The starting design was an 84-residue minibinder that laid two helices across a mostly helical face of its target, a DUF1643 domain-containing protein from Bacteroidota.

Target sequence: MITNHNNSYISVSSDDDRMRYILGKQGEKTLFVVGLNPSSANEKKLDPTTRIIEKIALNHGYDGWHIVNLYPLRCAKPSNLPKRRKVDVYTQNLLFLEEHLAKNHQSVGAVCLGWGNHIDYYSYLKEARDEILAMLTLYDFKWNCLGVTQAGHPIHPSPLSINTRFGGANKVALVPYSGTLVSREPKGLNHLMS

Starting binder: KKKKKKKKKLKKLLEKLMEMFLKKAKFLFKVYQKYQEALKKASSSSSSSSSSKKAEKELEKYKKSAQSFKSLREIVLKVMEELE

The two are predicted to dock like this:
């Protein structure tokens, strides 16, 4: 799945490319982003959202980044996500995510939560959020976001949102995520077991 | 024909394992939330000996749930590799 180690782009996707589970750029210290669902970007061509993620990562001293999603279906408009999840696809997304964390957690410099308000469209997106957060608790990560929306969700790194809220990616700061789902600093399993 | 039968059996096993994986992930988050709530109470200005004991109890539940989840994850990933 990972094709290159030396600051090359990597991706994990289905054979028909309709599902994208992981997209990123390898690095020694990476920003790990949790988005809502993928759009068009792949290892050969980034889209505007992933270009913003790359800029935010570089501006904060991370030489790589990875994005995973609450649901892996490529879809430009989140409102077009299916009303019912495909359970095998949903589960495979979580398994690839956990495998990636197990292999790469030591290079993760920070986590950035960023699914936005569209998480409210379907209950399975909220279920995925909770399950992904549970997986993240297994590691000693600093949990961050770009800010919180009026509805209480971590801001999604879309171009529209970033330009409207901040005036551009160069003006965005990672801030600690202190939402009601997690206390001040989650203590991962490795911290608790060591 | 033998290959096809073995692959069908592995797919059925993977389906059951994936159901268990999702249940354990959901349970892990629930236990984590309970531990965080107990930890918050134990650290407040009104904390007591019983609040500290509850936080320790919830921590042990979290540790057990986390270990069980990691063990199941390894089994699921191994079965997925054999299907590929």
């Amino acid at each position: 799945m990972i094709t290159n180690h030396n600051n090359s782009y990597i991706s994990v996707s289905s054979d028909d490319d309709r599902m994208r589970y992981i997209l990123g750029k390898q690095g020694e210290k990476t920003l790990f982003v949790v988005g809502l669902n993928p759009s068009s970007a792949n290892e050969k061509k980034l889209d505007p959202t992933t270009r913003i993620i790359e800029k935010i990562a570089l501006n904060h001293g991370y030489d790589g980044w990875h994005i995973v999603n609450l649901y892996p279906l490529r879809c430009a408009k989140p409102s077009n996500l299916p009303k019912r999840r495909k359970v095998d696809v949903y589960t495979q997304n979580l398994l690839f995510l956990e495998e990636h964390l197990a292999k790469n957690h030591q290079s993760v410099g920070a986590v950035c939560l960023g699914w936005g308000n569209h998480i409210d469209y379907y209950s399975y997106l909220k279920e995925a959020r909770d399950e992904i957060l549970a997986m993240l608790t297994l590691y000693d990560f600093k949990w961050n976001c770009l800010g919180v929306t009026q509805a209480g969700h971590p801001i999604h790194p879309s171009p529209l949102s970033i330009n409207t809220r901040f005036g551009g990616a160069n003006k965005v700061a990672l801030v600690p995520y202190s939402g009601t789902l997690v206390s001040r600093e989650p203590k991962g399993l490795n911290h608790l077991m060591s | 024909k033998k290959k096809k039968k073995k692959k069908k059996k592995l797919k059925k096993l993977l389906e059951k394992l994936m159901e268990m994986f999702l249940k354990k992930a959901k349970f892990l988050f629930k236990v984590y939330q309970k531990y965080q709530e107990a930890l918050k109470k134990a650290s407040s200005s009104s904390s007591s000996s019983s609040s500290s004991k509850k936080a320790e109890k919830e921590l042990e539940k979290y540790k057990k749930s986390a270990q069980s989840f990691k063990s199941l994850r390894e089994i699921v990933l191994k079965v997925m590799e054999e299907l590929e």

All structures and binding effects described here were predicted by computation, not measured in a laboratory. Every residue mentioned with a number of 85 or higher is the target's, and the rest are the binder's.

The first helix set M18, F21, L22, L28 and F29 against a largely hydrophobic patch that included target Y90, L94, L95, A134, M135 and L138. The second contributed F69, V76 and M80, along with hydrogen bonds from Y62 to target T137. Acidic residues bordered the patch, and the binder made salt bridges from K26 to E127 and from R73 to E98. Each step was compared with the parent, meaning the best design up to that point.

Step 1 was R73E, at the second-helix arginine that lay against target E98 and paired with its charge. The substitution was computed to be strongly unfavorable. No reliable binding pose emerged, probably because an attraction had become a repulsion between two carboxylates.

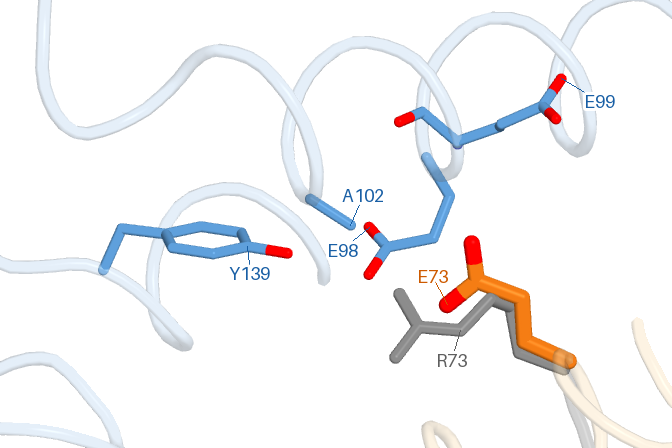
R73E overlaid on the parent's pose near E98, E99, A102 and Y139, with the old side chain gray, the new one orange and target residues blue. Throughout, dashed lines are the polar contacts of just the one model drawn; only those that persist from model to model count as bonds in the text.

Step 2 combined L22P/Q36E/L77M. L22 had rested on target Y90 and T91, Q36 had hydrogen-bonded to S183, and L77 had touched E99. The modelled interface deteriorated badly, and the binder could not be placed with confidence. Proline is the natural suspect, since it lacks the amide hydrogen needed in mid-helix, but its effect was not isolated.

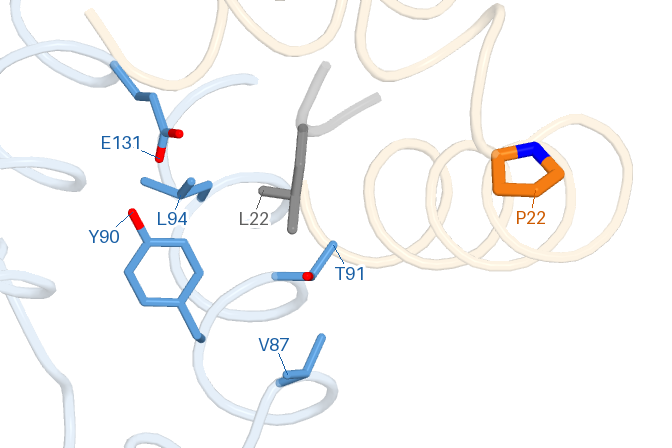
L22P overlaid on the parent's pose, beside target V87, Y90, T91, L94 and E131.

In step 3, L22F changed only that leucine beside Y90 and T91. It was predicted to diminish binding sharply. The ring kept both partners and also reached L94 and E131, but the binder shifted, separating F21 from target L95, and A66 and K70 from L189. The extra bulk seems to have gained local contact at the expense of the overall fit.

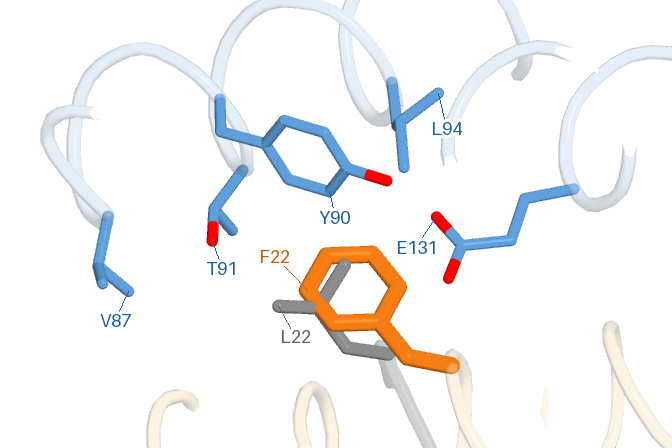
L22F among target V87, Y90, T91, L94 and E131.

Step 4, F29E, replaced a first-helix ring that lay across target D130, L133, A134 and L181. The calculation strongly disfavored it and gave no dependable pose. A carboxylate here would probably be repelled by D130 and nearby E131.

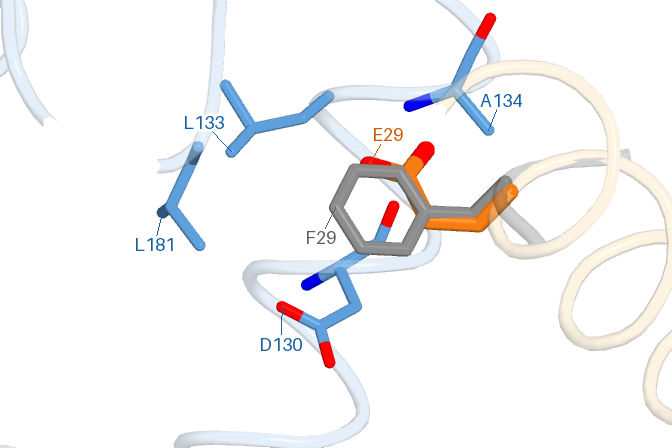
F29E overlaid on the parent's pose, with target D130, L133, A134 and L181.

Step 5 made L28V, at the first-helix leucine touching target A134 and L138. This was predicted to destabilize the complex severely, leaving the binder's placement uncertain. Valine is shorter and less suited to helices, so it may have failed to span the gap to those residues.

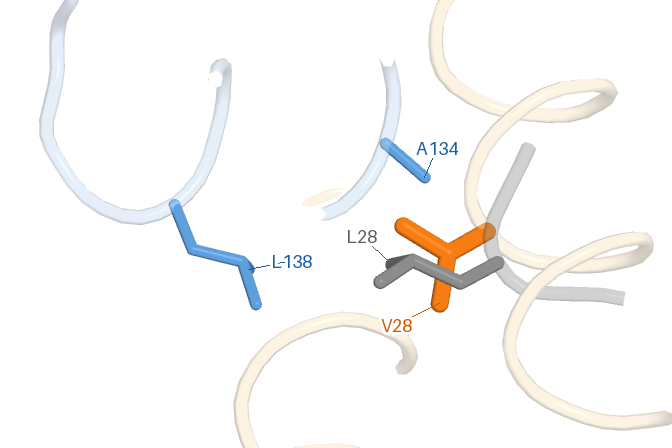
L28V facing target A134 and L138.

F21I, in step 6, exchanged the first-helix ring that nestled against target L94, L95 and M135. The result was computed to be highly unfavorable. Isoleucine found no consistent partner, and A66 and K70 came away from target L189. Hydrophobicity alone was apparently insufficient without the reach and flat face of phenylalanine.

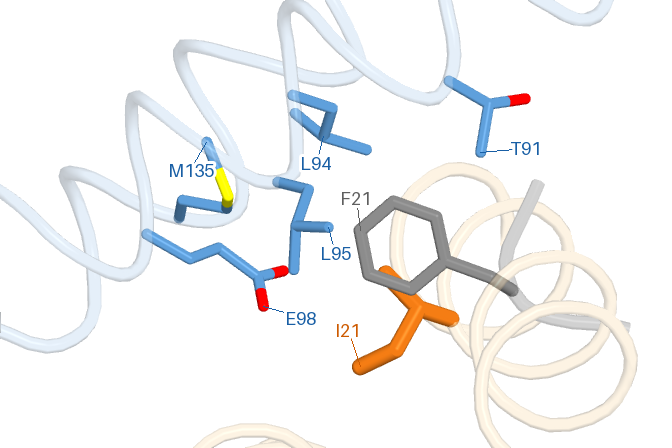
F21I near target T91, L94, L95, E98 and M135.

Step 7 was F69R, on the second helix, where the phenylalanine touched target E98, M135 and L138. Predicted binding was greatly diminished, with no trustworthy pose. Although arginine could in principle pair with E98, its charged tip was probably a poor cover for the methionine and leucine.

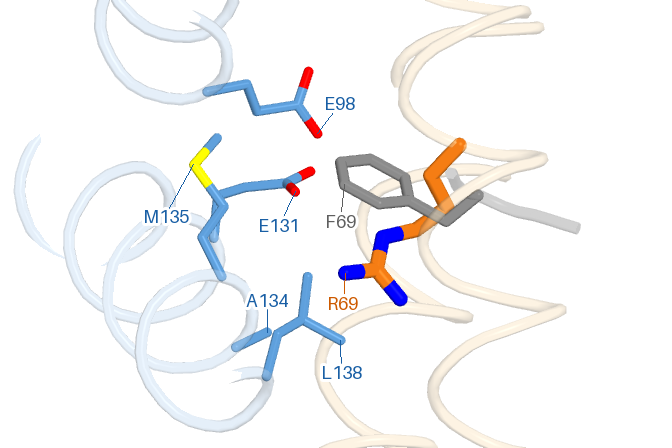
F69R with target E98, E131, A134, M135 and L138.

Step 8, L28H, returned to the leucine over target A134 and L138. It was heavily disfavored by the calculation, and the binding arrangement was unresolved. Together with the valine result, this suggests that the spot suited both the shape of leucine and its nonpolar character.

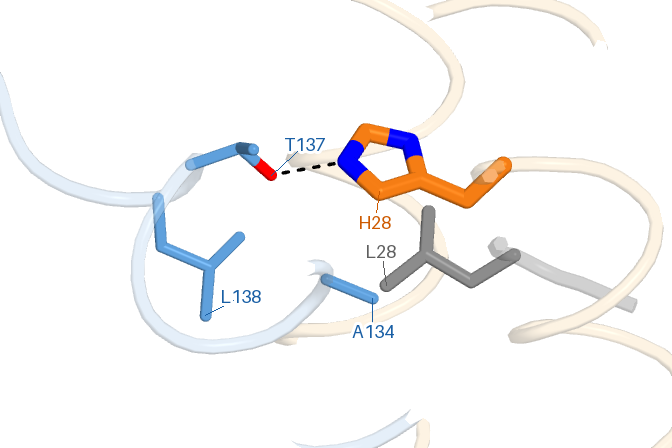
L28H beside target A134, T137 and L138.

Step 9 introduced F29N, at the ring covering target D130, L133, A134 and L181. The modelled interface improved, and this variant became the parent. Asparagine touched D130 and E131. Elsewhere L77 gained target L95, while F21 lost M135, A25 lost E131 and A66 lost L189. Those contacts do not readily explain the gain, but the contrast with F29E suggests that this acidic edge accepted a neutral polar group much more easily than a negative charge.

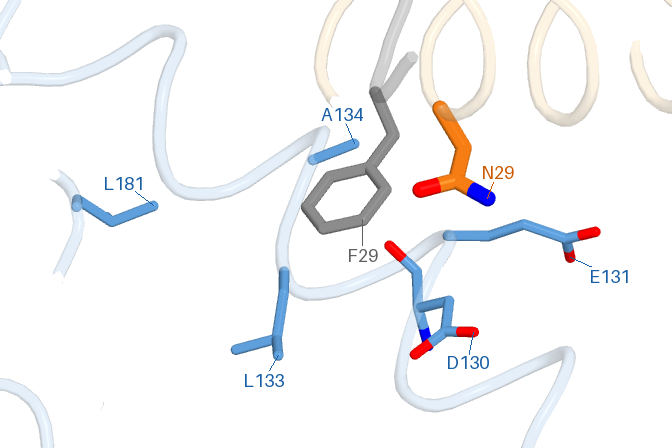
F29N among target D130, E131, L133, A134 and L181.

Step 10 applied K26R/N29Y/Y32F along the first helix. In the new parent, K26 sat near the like charge of target R85, N29 touched D130 and E131, and Y32 met A134, T137 and L181. The set was predicted to boost binding, and all three substitutions were carried forward.

R26 remained near R85 but formed salt bridges with E127 and E131. Y29 spread over D130, L133, A134 and T137, while F32 kept only T137. The binder also shifted: M18 traded target Q92 and L95 for V87 and D88, E19 reached V87, and L28 left L138. Arginine's broad guanidinium group plausibly suited the neighboring glutamates, and tyrosine offered a large uncharged surface, but no one substitution can be given the credit.

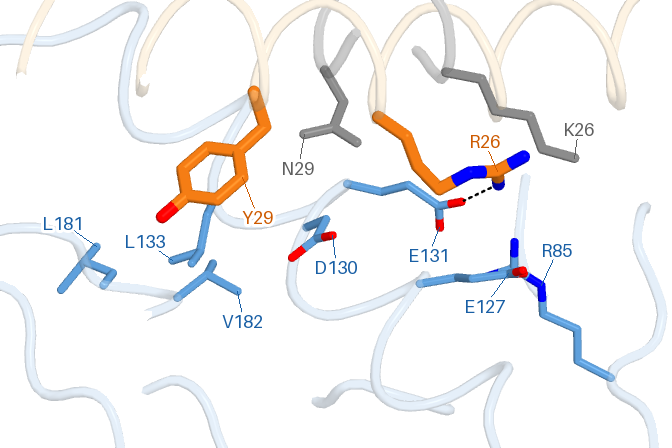
N29Y and K26R with target R85, E127, D130, E131, L133, L181 and V182.

Step 11 was F21Y/Q36M/R73M. F21 now lay on target T91, L94 and L95, Q36 had no regular partner, and R73 touched L95 while bridging to E98. The combination was predicted to destabilize the complex greatly, and no convincing pose was found. Losing the salt bridge and pushing a hydroxyl toward the leucines could each have contributed.

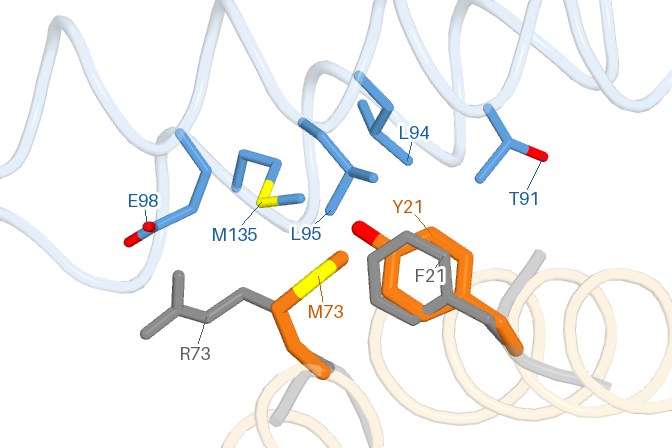
F21Y and R73M overlaid on the parent's pose, near target T91, L94, L95, E98 and M135.

Step 12, F21Y/Q36M/E37A, altered the same ring over T91, L94 and L95, plus two first-helix residues without lasting target contacts. The modelled interface deteriorated markedly. Y21 touched L95 and M135, while M36 and A37 stayed unengaged. The binder moved, bringing V76 onto L95 but drawing M18 and E19 away from the V87 region. With R73 intact, suspicion falls on the tyrosine hydroxyl, although F21Y was never tested alone.

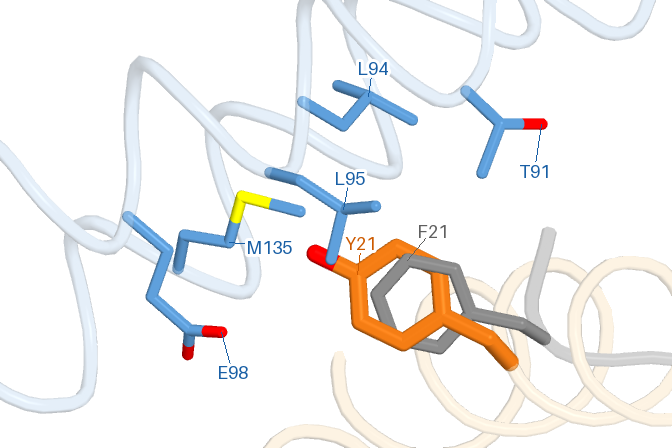
F21Y beside target T91, L94, L95, E98 and M135.

Step 13 brought L22K/R26A/R73Q. L22 had contacted target Y90 and E131, R26 had paired with E127 and E131, and R73 with E98. The calculation disfavored this by a wide margin. K22 made its own salt bridge to E127, but A26 held nothing and Q73 only grazed its neighbors. In the shifted pose, L14 replaced M18 and E19 against target V87. The new ion pair presumably could not repay the loss of both arginines and the leucine.

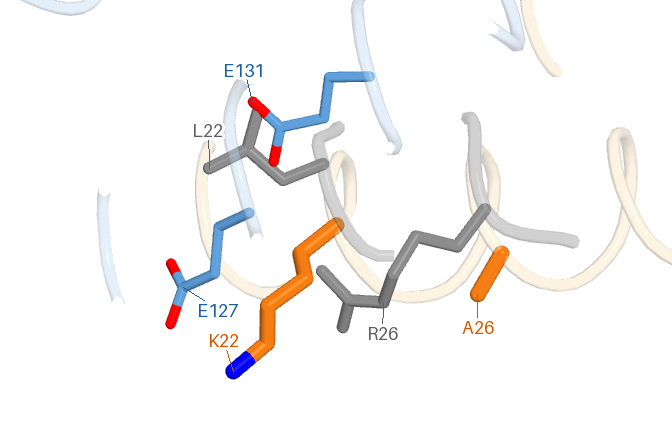
L22K and R26A near target E127 and E131, with the parent overlaid on the new pose.

In step 14, F21D/E37R/A66V changed the ring on target T91, L94 and L95, the unengaged E37, and an alanine that brushed L138. It was computed to be very unfavorable, with no well-defined pose. Burying an aspartate against leucines is the likeliest cause, though the other substitutions cannot be cleared.

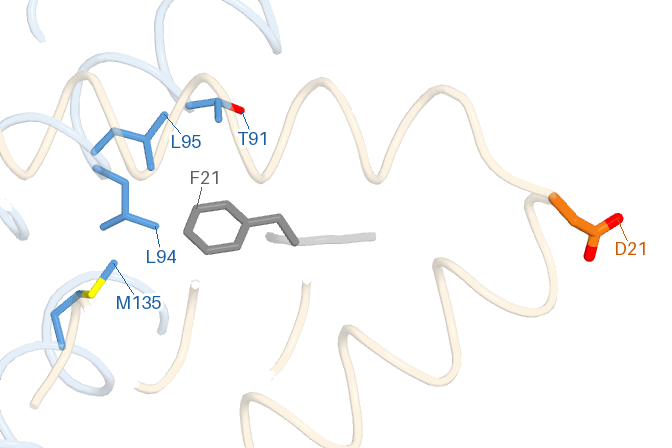
F21D overlaid on the parent's pose, with target T91, L94, L95 and M135.

Step 15, F69Y, added a hydroxyl to the ring resting on target M135 and L138. Binding was predicted to diminish steeply. The tyrosine hydrogen-bonded to E98 and kept L138 but gave up M135. As the binder shifted, M18 gained L95 and left V87 and D88, and E19 also left V87. As with F69R, a polar group seems to have been a poor exchange for nonpolar packing, even with a hydrogen bond formed.

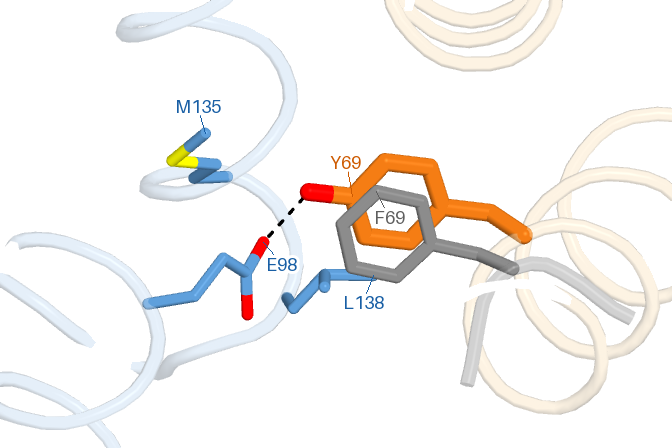
F69Y against target E98, M135 and L138.

Step 16 was F32Y/E37A/M80Q. F32 had touched target T137, E37 had no stable partner, and M80 had leaned on L95. The modelled interface was about as good as before, so the parent was retained. Y32 kept T137, A37 stayed free, Q80 hydrogen-bonded to Q92, and M18 lost V87. These positions may be tolerant, or small gains and losses may have cancelled.

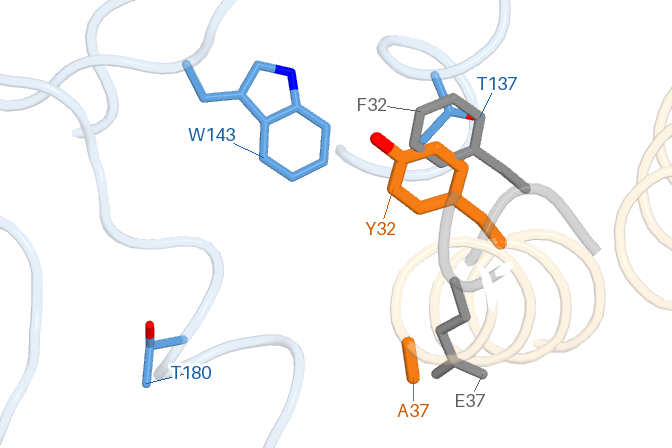
F32Y and E37A near target T137, W143 and T180.

K40A, in step 17, shortened a first-helix lysine that only skimmed target T180. It was computed to be essentially neutral and was not kept. Alanine made no persistent contact, suggesting that the lysine's glancing one had mattered little.

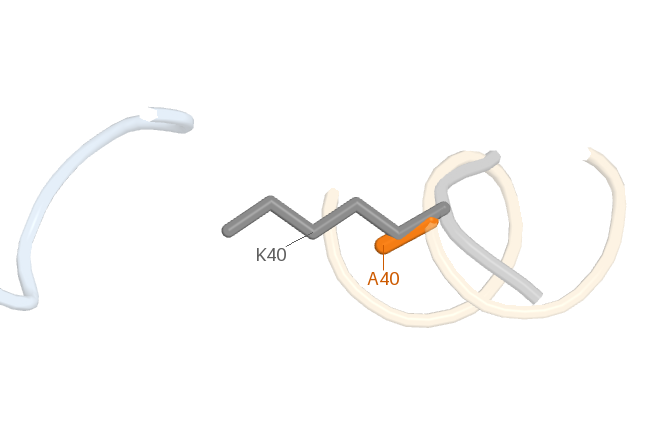
K40A, with the parent overlaid on the new pose.

Step 18 made S43Q, at a serine farther along that helix with no consistent target contact. Predicted binding hardly changed, and the parent stood. Glutamine also found no partner, although Y29 picked up target L181. The position probably lay too far from the interface to matter.

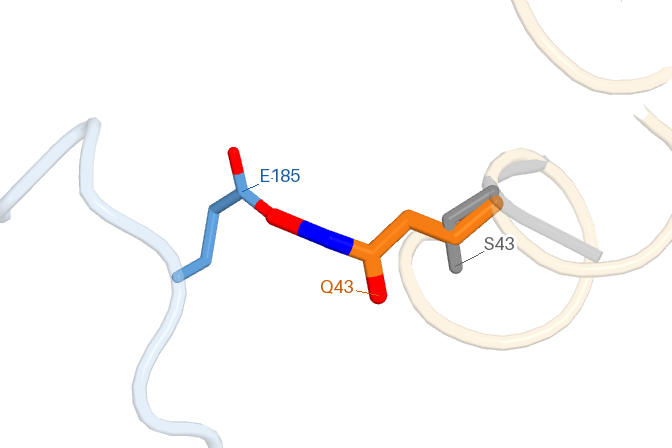
S43Q and target E185, with the parent overlaid on the new pose.

The best design overall came from step 10 and differed from the start by K26R/F29Y/Y32F. The calculation favored it strongly over the starting design, and its interface was modelled with confidence.

Final binder: KKKKKKKKKLKKLLEKLMEMFLKKARFLYKVFQKYQEALKKASSSSSSSSSSKKAEKELEKYKKSAQSFKSLREIVLKVMEELE

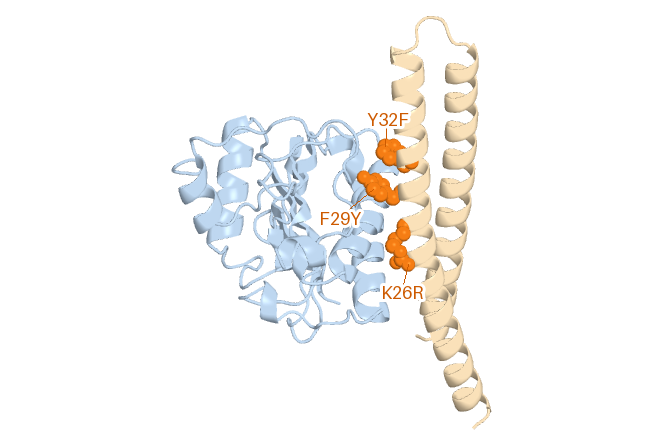
The final complex, with the target pale blue, the binder pale orange and the side chains of K26R/F29Y/Y32F as orange spheres.

Against this target, the predictions favor a closely fitted nonpolar center: F21 on target T91, L94 and L95, L22 by Y90, L28 on A134, and F69 over M135 and L138. Around it they favor arginines facing the acidic rim, R26 with E127 and E131, and R73 with E98. Position 29 did best uncharged, as asparagine or, alongside R26 and F32, as tyrosine. M18 near V87, Y62 hydrogen-bonded to T137, and L77 and M80 on L95 rounded out the modelled interface, though none was tested alone. Position 32 appeared to accept phenylalanine or tyrosine, and positions 40 and 43 tolerated the substitutions tried.

The predictions argue against acidic side chains at 29 or 73, polar groups in the nonpolar center, and probably proline within the first helix. They also discourage seemingly mild swaps such as F21I, L22F, L28V and F69Y. Extra contacts or a new hydrogen bond in that center did not make up for disturbing the computed fit.